# Fitting a nanobody to a polar surface of strands and loops

The target, an Ig-like virion protein, poses a familiar problem in recognition. Its site mixes acidic side chains, small hydroxyl groups and loop backbone with scattered nonpolar patches. A partner must cover the patches while compensating the polar groups for the water it displaces.

Target sequence: MLRSSQRSLAVSLMTKHQKLQNPEESPSSVEVDKATITLKVGETSTITASVLPVGASQEVTFTSSNPPKAKANASGVVEGVAEGTANITVASKGSPSINKVVQVTVEAAD

Starting nanobody: QVQLQESGGGLVQPGGSLRLSCAASGSTSPIVNMGWYRQAPGKQRELVAAITIFGRTEYADSVKGRFTISRDNAKNTVYLQMNSLKPEDTAVYYCTAPLAFSNIGYWGQGTQVTVSS

Folding the sequences together gives this model.
């Protein structure tokens, strides 16, 4: 009886569903966990973004309308740079017209 | 890394209900989004429902009002309550959890749902 083969098959069946390429789904919307952010200068907040439908590519860009006030990196980390306002546009990389805007207000540090 | 295990499929009469479950394990990062796709024979895989970690949902038009997606964050488990089932809902249902900032996602093996009189 090949019990080790049965266990290997069971493990293979459990793991063969990990990490597959998403189907070719066109993005239809971008959603974010917060529509607005309020930060003090020097503080950070992270935008979590989802491209829908859920099977579409999750590659996005984060673009600040006013980097001297607030800037964002490729991982969605927003930093308050100076007192003022900025918009962070979170766009599908492959379909940039599919996006969501996060409004950021930066307040003076205490 | 992440492994997705679906359960709860089966045979049901039109008008009946089923509840699908998908448990995620092996993640070292938060799973932000989870969802369900389905594929009938000879058709393309299509979105059914998706939910974020904060409870935001999206549904295909064909299932709105009949299906409800929900999530138990403590168990890393997503559920699909399917009510008022129709023969057109017959398909293999796949759980998915895409990676943030990536064109890669995790998929389950699938669970068969058959709606037949």
């Amino acid at each position: 009886m090949l019990r080790s083969s049965q266990r290997s098959l069971a493990v293979s069946l459990m793991t063969k569903h990990q990490k597959l390429q998403n189907p070719e789904e066109s993005p239809s919307s971008v959603e974010v966990d917060k529509a607005t952010i309020t930060l003090k200068v020097g503080e950070t907040s992270t935008i979590t973004a989802s491209v829908l439908p859920v099977g579409a590519s999750q590659e996005v860009t984060f673009t600040s309308s006013n980097p001297p006030k607030a800037k964002a990196n490729a991982s969605g980390v927003v930093e308050g740079v100076a007192e003022g306002t900025a918009n962070i546009t979170v766009a599908s990389k492959g379909s940039p017209s599919i996006n969501k805007v996060v409004q950021v207000t930066v307040e003076a540090a205490d | 890394q992440v492994q997705l295990q679906e359960s709860g499929g089966g045979l049901v009469q039109p008008g009946g209900s089923l509840r699908l479950s998908c448990a995620a394990s092996g993640s070292t990062s938060p799973i932000v989004n989870m969802g369900w796709y389905r594929q009938a024979p000879g058709k393309q895989r299509e979105l059914v429902a998706a939910i974020t970690i904060f409870g935001r949902t999206e549904y295909a038009d064909s299932v709105k009002g009949r299906f409800t997606i929900s999530r138990d964050n403590a168990k890393n488990t997503v559920y699909l309550q399917m009510n008022s089932l129709k023969p057109e809902d017959t398909a293999v249902y796949y759980c998915t959890a895409p990676l943030a900032f990536s064109n890669i996602g995790y998929w389950g093996q699938g669970t068969q749902v058959t709606v037949s009189s």

All structures and binding changes here reflect a computer model's assessment of each interface, not experiment. Numbering is sequential along each chain, without an antibody scheme. Edits are in the nanobody, and residues belong to it unless marked as the target's. Each mutant is built on the template, the best design up to that point.

## F101S

Phe101, in CDR3, lies against target Val60, Phe62 and Ser75, and its backbone hydrogen-bonds to that of target Gln58. Serine is predicted to be tolerated, and the template stays. The nanobody repositions and loses the ring's packing but keeps the backbone bond, suggesting that this bond matters more than the ring.

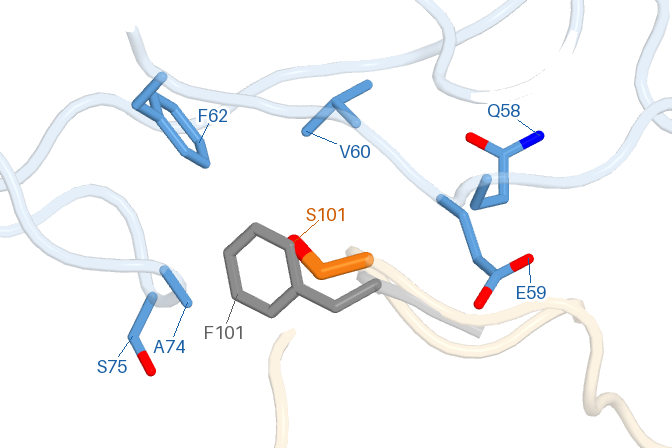
F101S with target Gln58, Val60, Phe62 and Ser75, showing the old side chain in gray, the new in orange and target residues in blue. Dashes in these pictures mark polar contacts in a single prediction; only those that persist from model to model count as bonds in the text.

## F54Y and P98T

Phe54, in CDR2, touches target Asp33, while Pro98, in CDR3, rests on target Val54 and Gln58. The mutant scores below the template. Tyr54 spreads over target Glu31 to Asp33 and bonds to the backbone of target Thr48, but Thr98 only grazes proline's partners. Looser packing at 98 may outweigh the new bond, though either edit could be responsible.

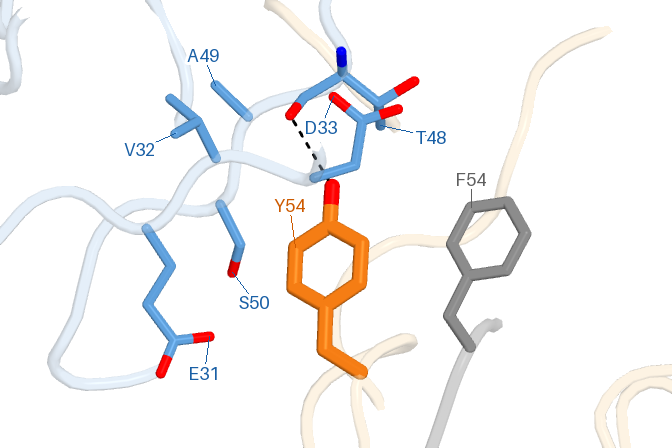
F54Y with target Glu31, Val32, Asp33 and Thr48.

## G105D

Gly105, in CDR3, skims target Lys19 through Asn22. Aspartate leaves predicted affinity about level and is not kept. In an altered pose it touches target Lys19 and forms a backbone bond with target Gln18, contacts that apparently bring no net gain.

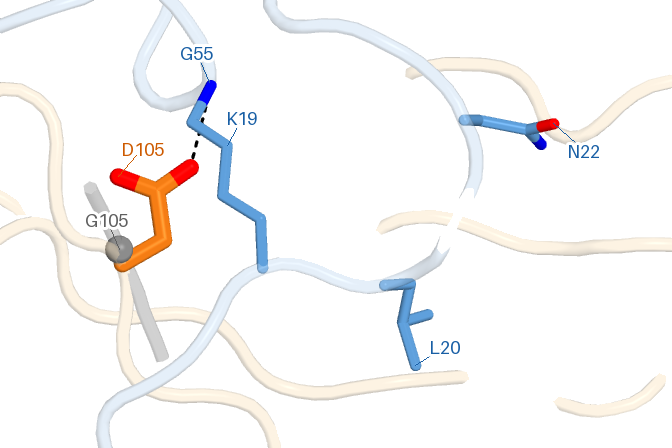
G105D with target Lys19, Leu20 and Asn22.

## F101V and S102G

Phe101 covers the patch around target Phe62, and both it and Ser102 bond to target Gln58 through the backbone. This pair is expected to hurt. The bonds disappear as the nanobody moves, leaving both residues brushing target Glu59. A β-branched valine beside a flexible glycine may hold the backbone poorly for pairing.

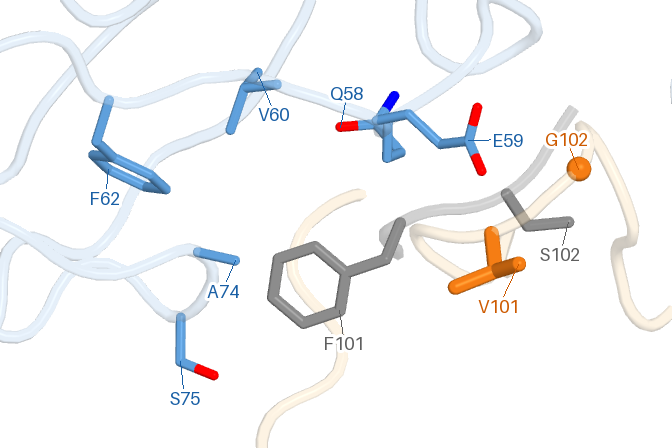
F101V and S102G with target Gln58, Glu59, Val60 and Phe62.

## V32T and Y106D

Val32, in CDR1, lightly touches target Thr48, and Tyr106, in CDR3, leans on target Gln18. Predicted affinity falls. Thr32 remains at the fringe of target Thr48 to Ser50, while Asp106 finds no lasting partner. The lost packing is a plausible cause, but the edits are not separated.

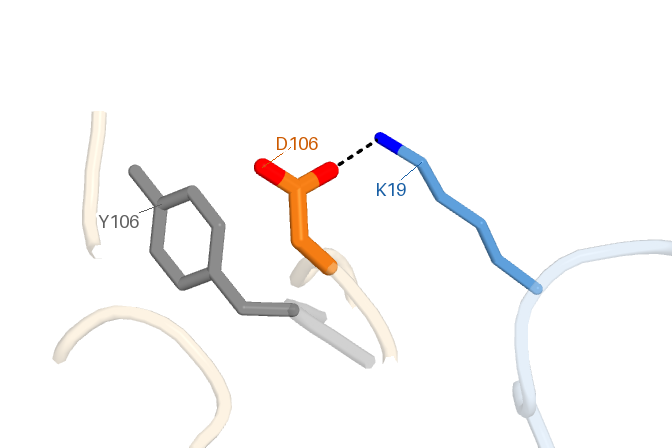
Y106D with target Lys19, the old nanobody superimposed on the new pose.

## P98L and S102Y

Pro98 sits against target Val54 and Gln58, and Ser102 pairs with the latter's backbone. The mutant scores level with the template, which stays. Leu98 meets target Gly55 and Gln58, and Tyr102 preserves the backbone bond. Asn33 gains a bond to the backbone of target Val54, while Tyr37 and Phe101 lose some packing, so gains and losses may cancel.

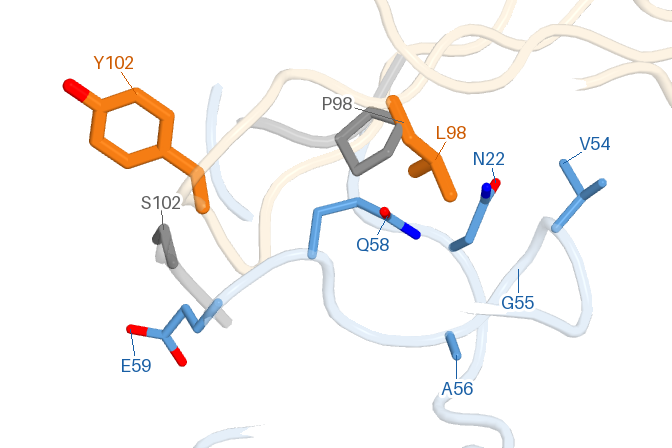
P98L and S102Y with target Val54, Gly55, Gln58 and Glu59.

## P98L and S102F

The same proline and serine, both touching target Gln58, now become leucine and phenylalanine. These edits are predicted to be tolerated, without displacing the template. Leu98 contacts target Gln58 and Phe102 keeps the backbone bond. Tyrosine's hydroxyl seems to make little difference, as fits a position that binds through its main chain.

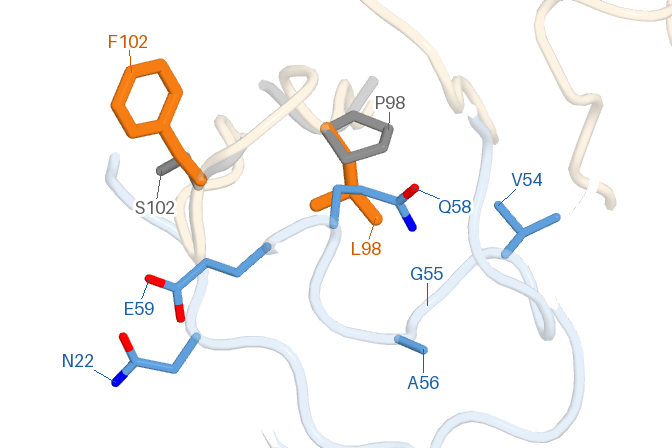
P98L and S102F with target Val54, Gly55, Gln58 and Glu59.

## T96D and S102Y

Thr96, at the base of CDR3, touches target Val54, and Ser102 bonds to target Gln58. Predicted affinity falls steeply, and no reliable binding arrangement emerges. Since Tyr102 is tolerated alongside Leu98, suspicion rests on Asp96: a carboxylate pressed against valine would lose water without gaining a partner.

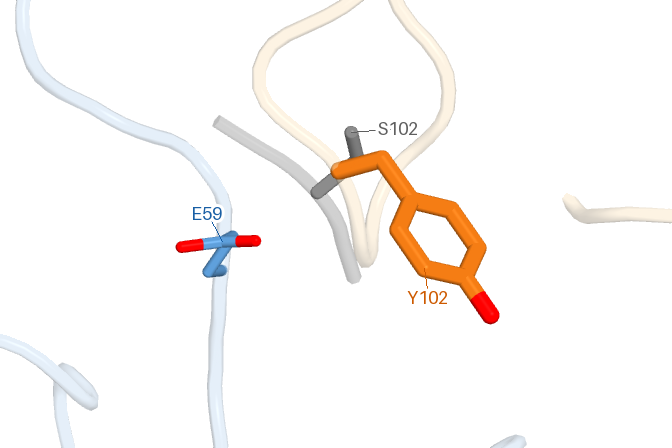
S102Y with target Glu59.

## N103T and Y106L

Asn103 contacts target Glu59, and Tyr106 contacts target Gln18. Predicted binding is essentially unchanged, so neither edit is retained. Both replacements keep their partners, suggesting that these contacts need neither an amide nor an aromatic ring.

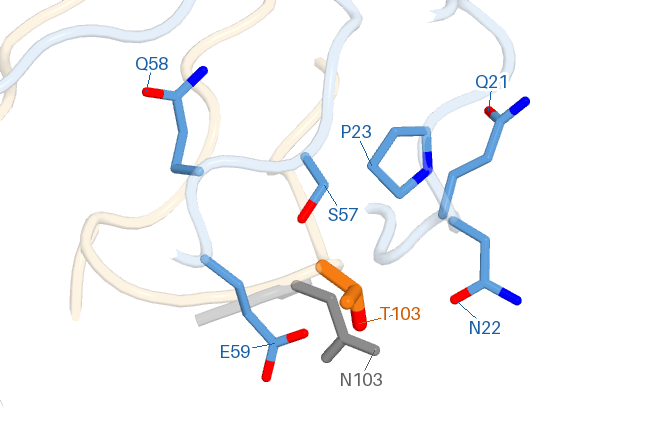
N103T with target Ser57, Gln58 and Glu59.

## P98R

Pro98 lies against target Val54 and Gln58 but has no hydrogen-bond donor. Arginine scores far above the template, and this mutant takes its place. Arg98 runs along target Gly55, Ala56 and Gln58 and bonds to the backbone of that glycine, while Val32 also settles against target Gln58. The likely advantage is reach combined with a donor for exposed backbone carbonyls, which neither threonine nor leucine offers together.

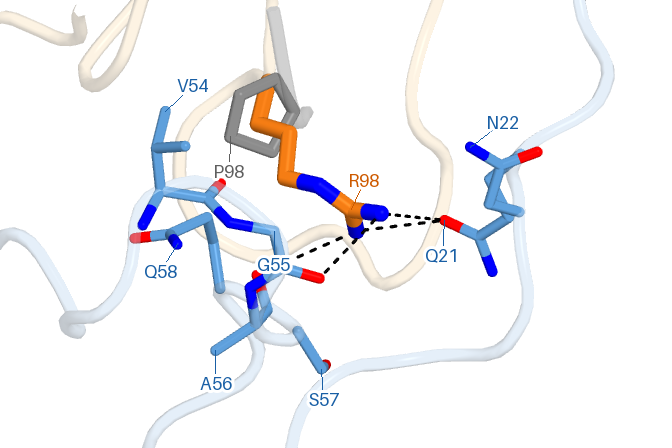
P98R with target Val54, Gly55, Ala56 and Gln58.

## I53T and F54Y

In the Arg98 template, Ile53 touches target Thr48, and Phe54 covers target Glu31 to Asp33, Thr48 and Ala49. The pair is predicted to be severely damaging. Tyr54 hydrogen-bonds to target Thr48, but Thr53 loses steady contact and Arg98 loses packing against target Ala56 and Gln58. Making both residues more polar may unsettle the fit beyond CDR2.

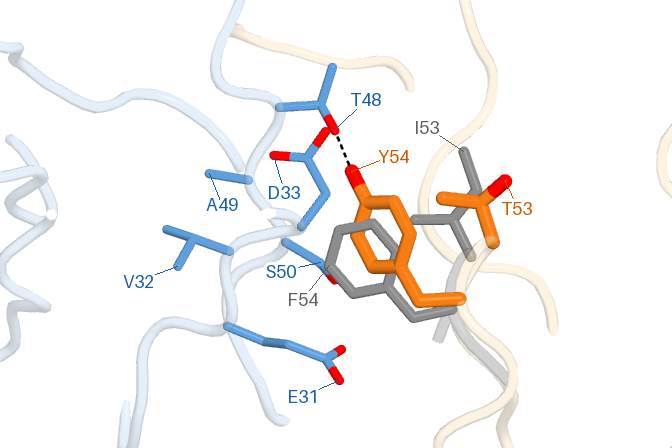
I53T and F54Y with target Glu31, Asp33, Thr48 and Ser50.

## N103S

Asn103 still rests against target Glu59. Serine is expected neither to help nor to hurt, and the template is unchanged. It keeps the contact, as threonine does, so a small polar residue seems sufficient.

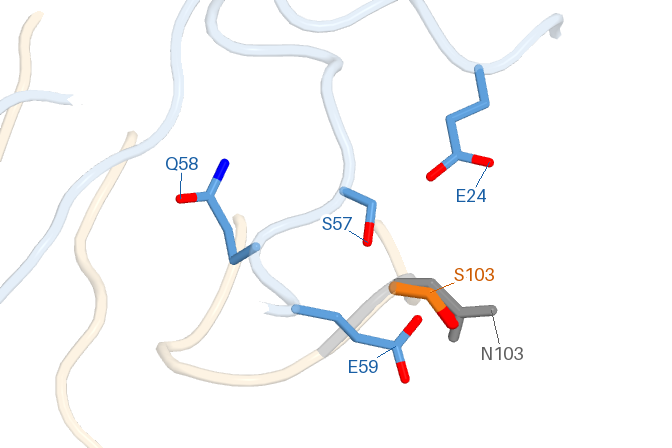
N103S with target Ser57, Gln58 and Glu59.

## V32P and A100P

Val32 contacts target Ser50 and Gln58, while Ala100, in CDR3, just reaches target Gln58. With both prolines, predicted affinity drops. Their own contacts are unchanged, but Phe101 leaves target Val60 and Asn103 leaves target Glu59. Proline's backbone constraint may misplace neighboring residues.

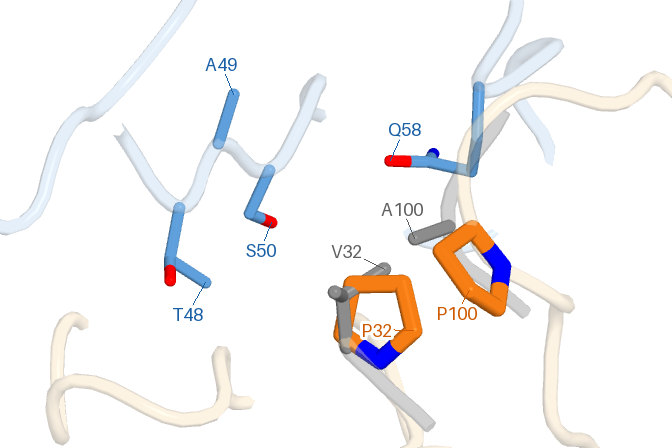
V32P and A100P with target Ser50 and Gln58.

## T52N and F101L

Thr52, in CDR2, hydrogen-bonds to target Glu31, and Phe101 covers target Val60, Phe62 and Ser75. The pair is predicted to be advantageous and joins Arg98 in the template. Asn52 bonds to both target Glu31 and Ser50, and Glu58 now touches target Pro53. Leu101 retains the backbone bond and contact with target Phe62 and Ser75. An amide bridging neighboring strands is an attractive explanation, although neither edit is tested alone.

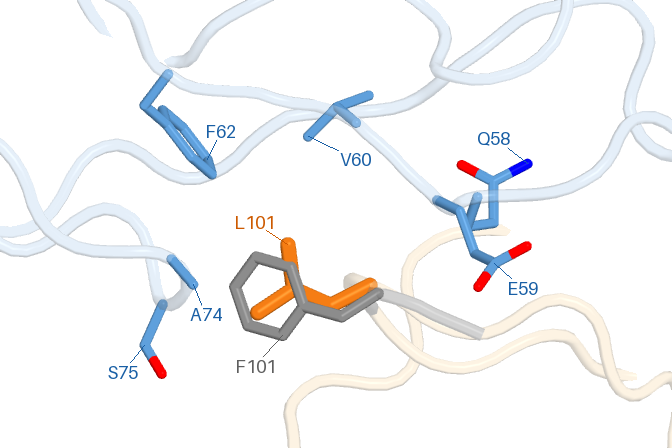
F101L with target Gln58, Val60, Phe62 and Ser75.

## F54L

Phe54 now spans target Glu31 to Asp33, Thr48 and Ser50. Leucine scores below the template. It keeps the first stretch but misses target Thr48 and Ser50, and Arg98 slips off target Gln58. A broad ring probably covers both strands better than a branched chain can.

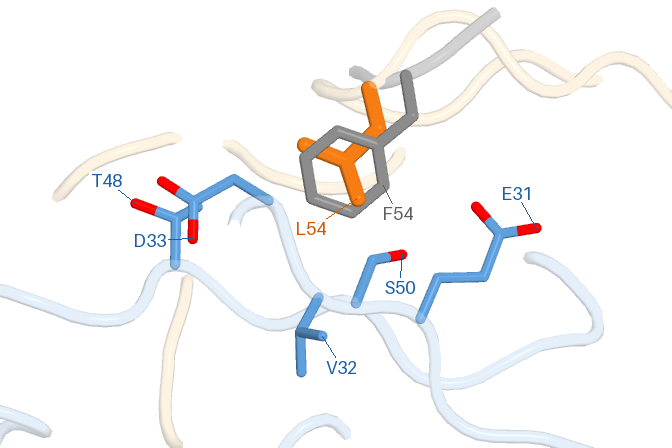
F54L with target Glu31, Asp33, Thr48 and Ser50.

## V32L and E58M

Val32 touches target Gln58, and the nanobody's Glu58, in CDR2, touches target Pro53. These edits are expected to hurt badly. Leu32 adds contact with target Ser50 and Met58 reaches target Val54, but the nanobody is displaced and Asn33 loses its bonds to target Ser50 and Val51. The new nonpolar contacts seem a poor exchange for that polar anchor.

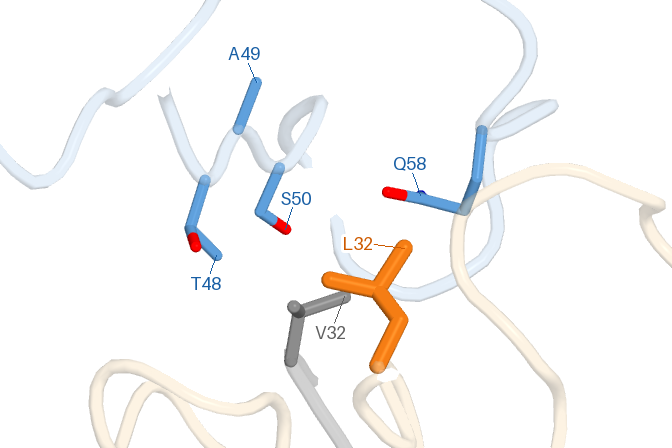
V32L with target Thr48, Ser50 and Gln58.

## R56N and L101I

Arg56, in CDR2, forms a salt bridge with target Glu31 and touches target Leu52, while Leu101 meets target Gln58, Phe62 and Ser75. Predicted affinity falls sharply. Ile101 keeps its partners, but Asn56 touches only target Leu52. The nanobody moves, breaking the bonds from Asn33 to target Ser50 and Val51 and from Tyr37 to target Glu25, which Glu58 now approaches with like charge. This wider disruption may explain the loss, and either edit could trigger it.

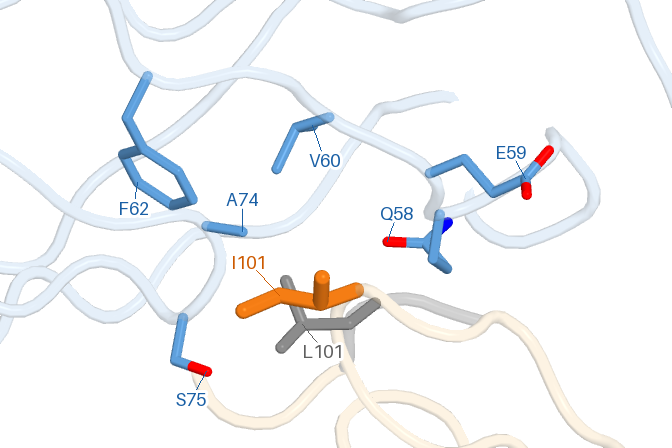
L101I with target Gln58, Phe62 and Ser75.

## F54R

Phe54 lies across both strands, beside the target's acidic Glu31 and Asp33. Arginine scores far below the template. It touches only target Asp33, without a salt bridge, and Asn52 loses its bond to target Ser50. Nearby opposite charge apparently cannot replace the ring's coverage.

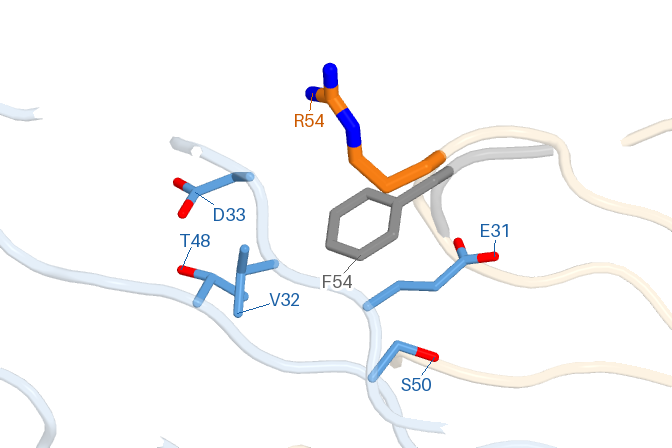
F54R with target Glu31, Asp33, Thr48 and Ser50.

## R56S and G105A

Arg56 pairs with target Glu31 and touches target Leu52, while Gly105 grazes target Lys19. The pair is expected to help, and both edits are kept. Ser56 hydrogen-bonds to target Glu31, Glu58 gains a bond to the backbone of target Val54, and Ala105 only brushes target Gln18. The salt bridge thus appears dispensable, perhaps because serine still engages the carboxylate, as Asn56 does not. A contribution from Ala105 cannot be excluded.

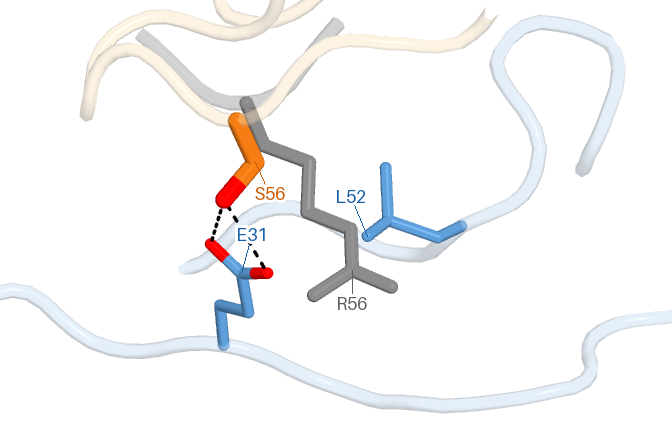
R56S with target Glu31 and Leu52.

## The resulting design

The best design carries T52N, R56S, P98R, F101L and G105A. It scores far above the starting nanobody, with a confidently predicted interface.

Final sequence: QVQLQESGGGLVQPGGSLRLSCAASGSTSPIVNMGWYRQAPGKQRELVAAINIFGSTEYADSVKGRFTISRDNAKNTVYLQMNSLKPEDTAVYYCTARLALSNIAYWGQGTQVTVSS

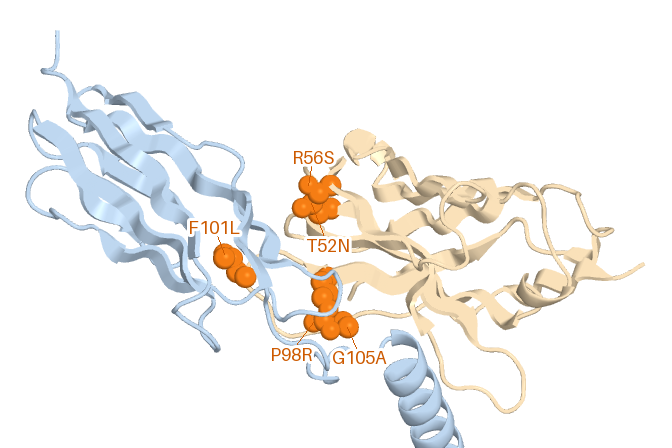
The final complex, with the target in pale blue, the nanobody in pale orange and side chains differing from the start as orange spheres.

## What this target wants

The predictions favor hydrogen bonds to the target's backbone, supported by well-placed packing. The clearest gain is arginine at 98, a long donor reaching the target's Val54 to Gln58 loop. Asn33 anchors target Ser50, Val51 and Val54, with Ala50 and Glu58 also meeting target Val54, and Tyr37 bonding to target Glu25. Around target Glu31, the favored arrangement is an amide at 52, a small hydroxyl at 56 and phenylalanine across the strands at 54, though the evidence for 52 and 56 comes from paired edits.

Positions 101 and 102 should keep their backbone pairing with target Gln58. Leucine suits 101, while 102 accepts serine or an aromatic ring, and 103 accepts small polar residues.

The predictions disfavor replacing Phe54, whether for charge or for aliphatic packing. Paired edits also caution against aspartate at 96 or 106, threonine at 53, prolines at 32 and 100, valine with glycine at 101 and 102, and any change that pulls Asn33 from its partners.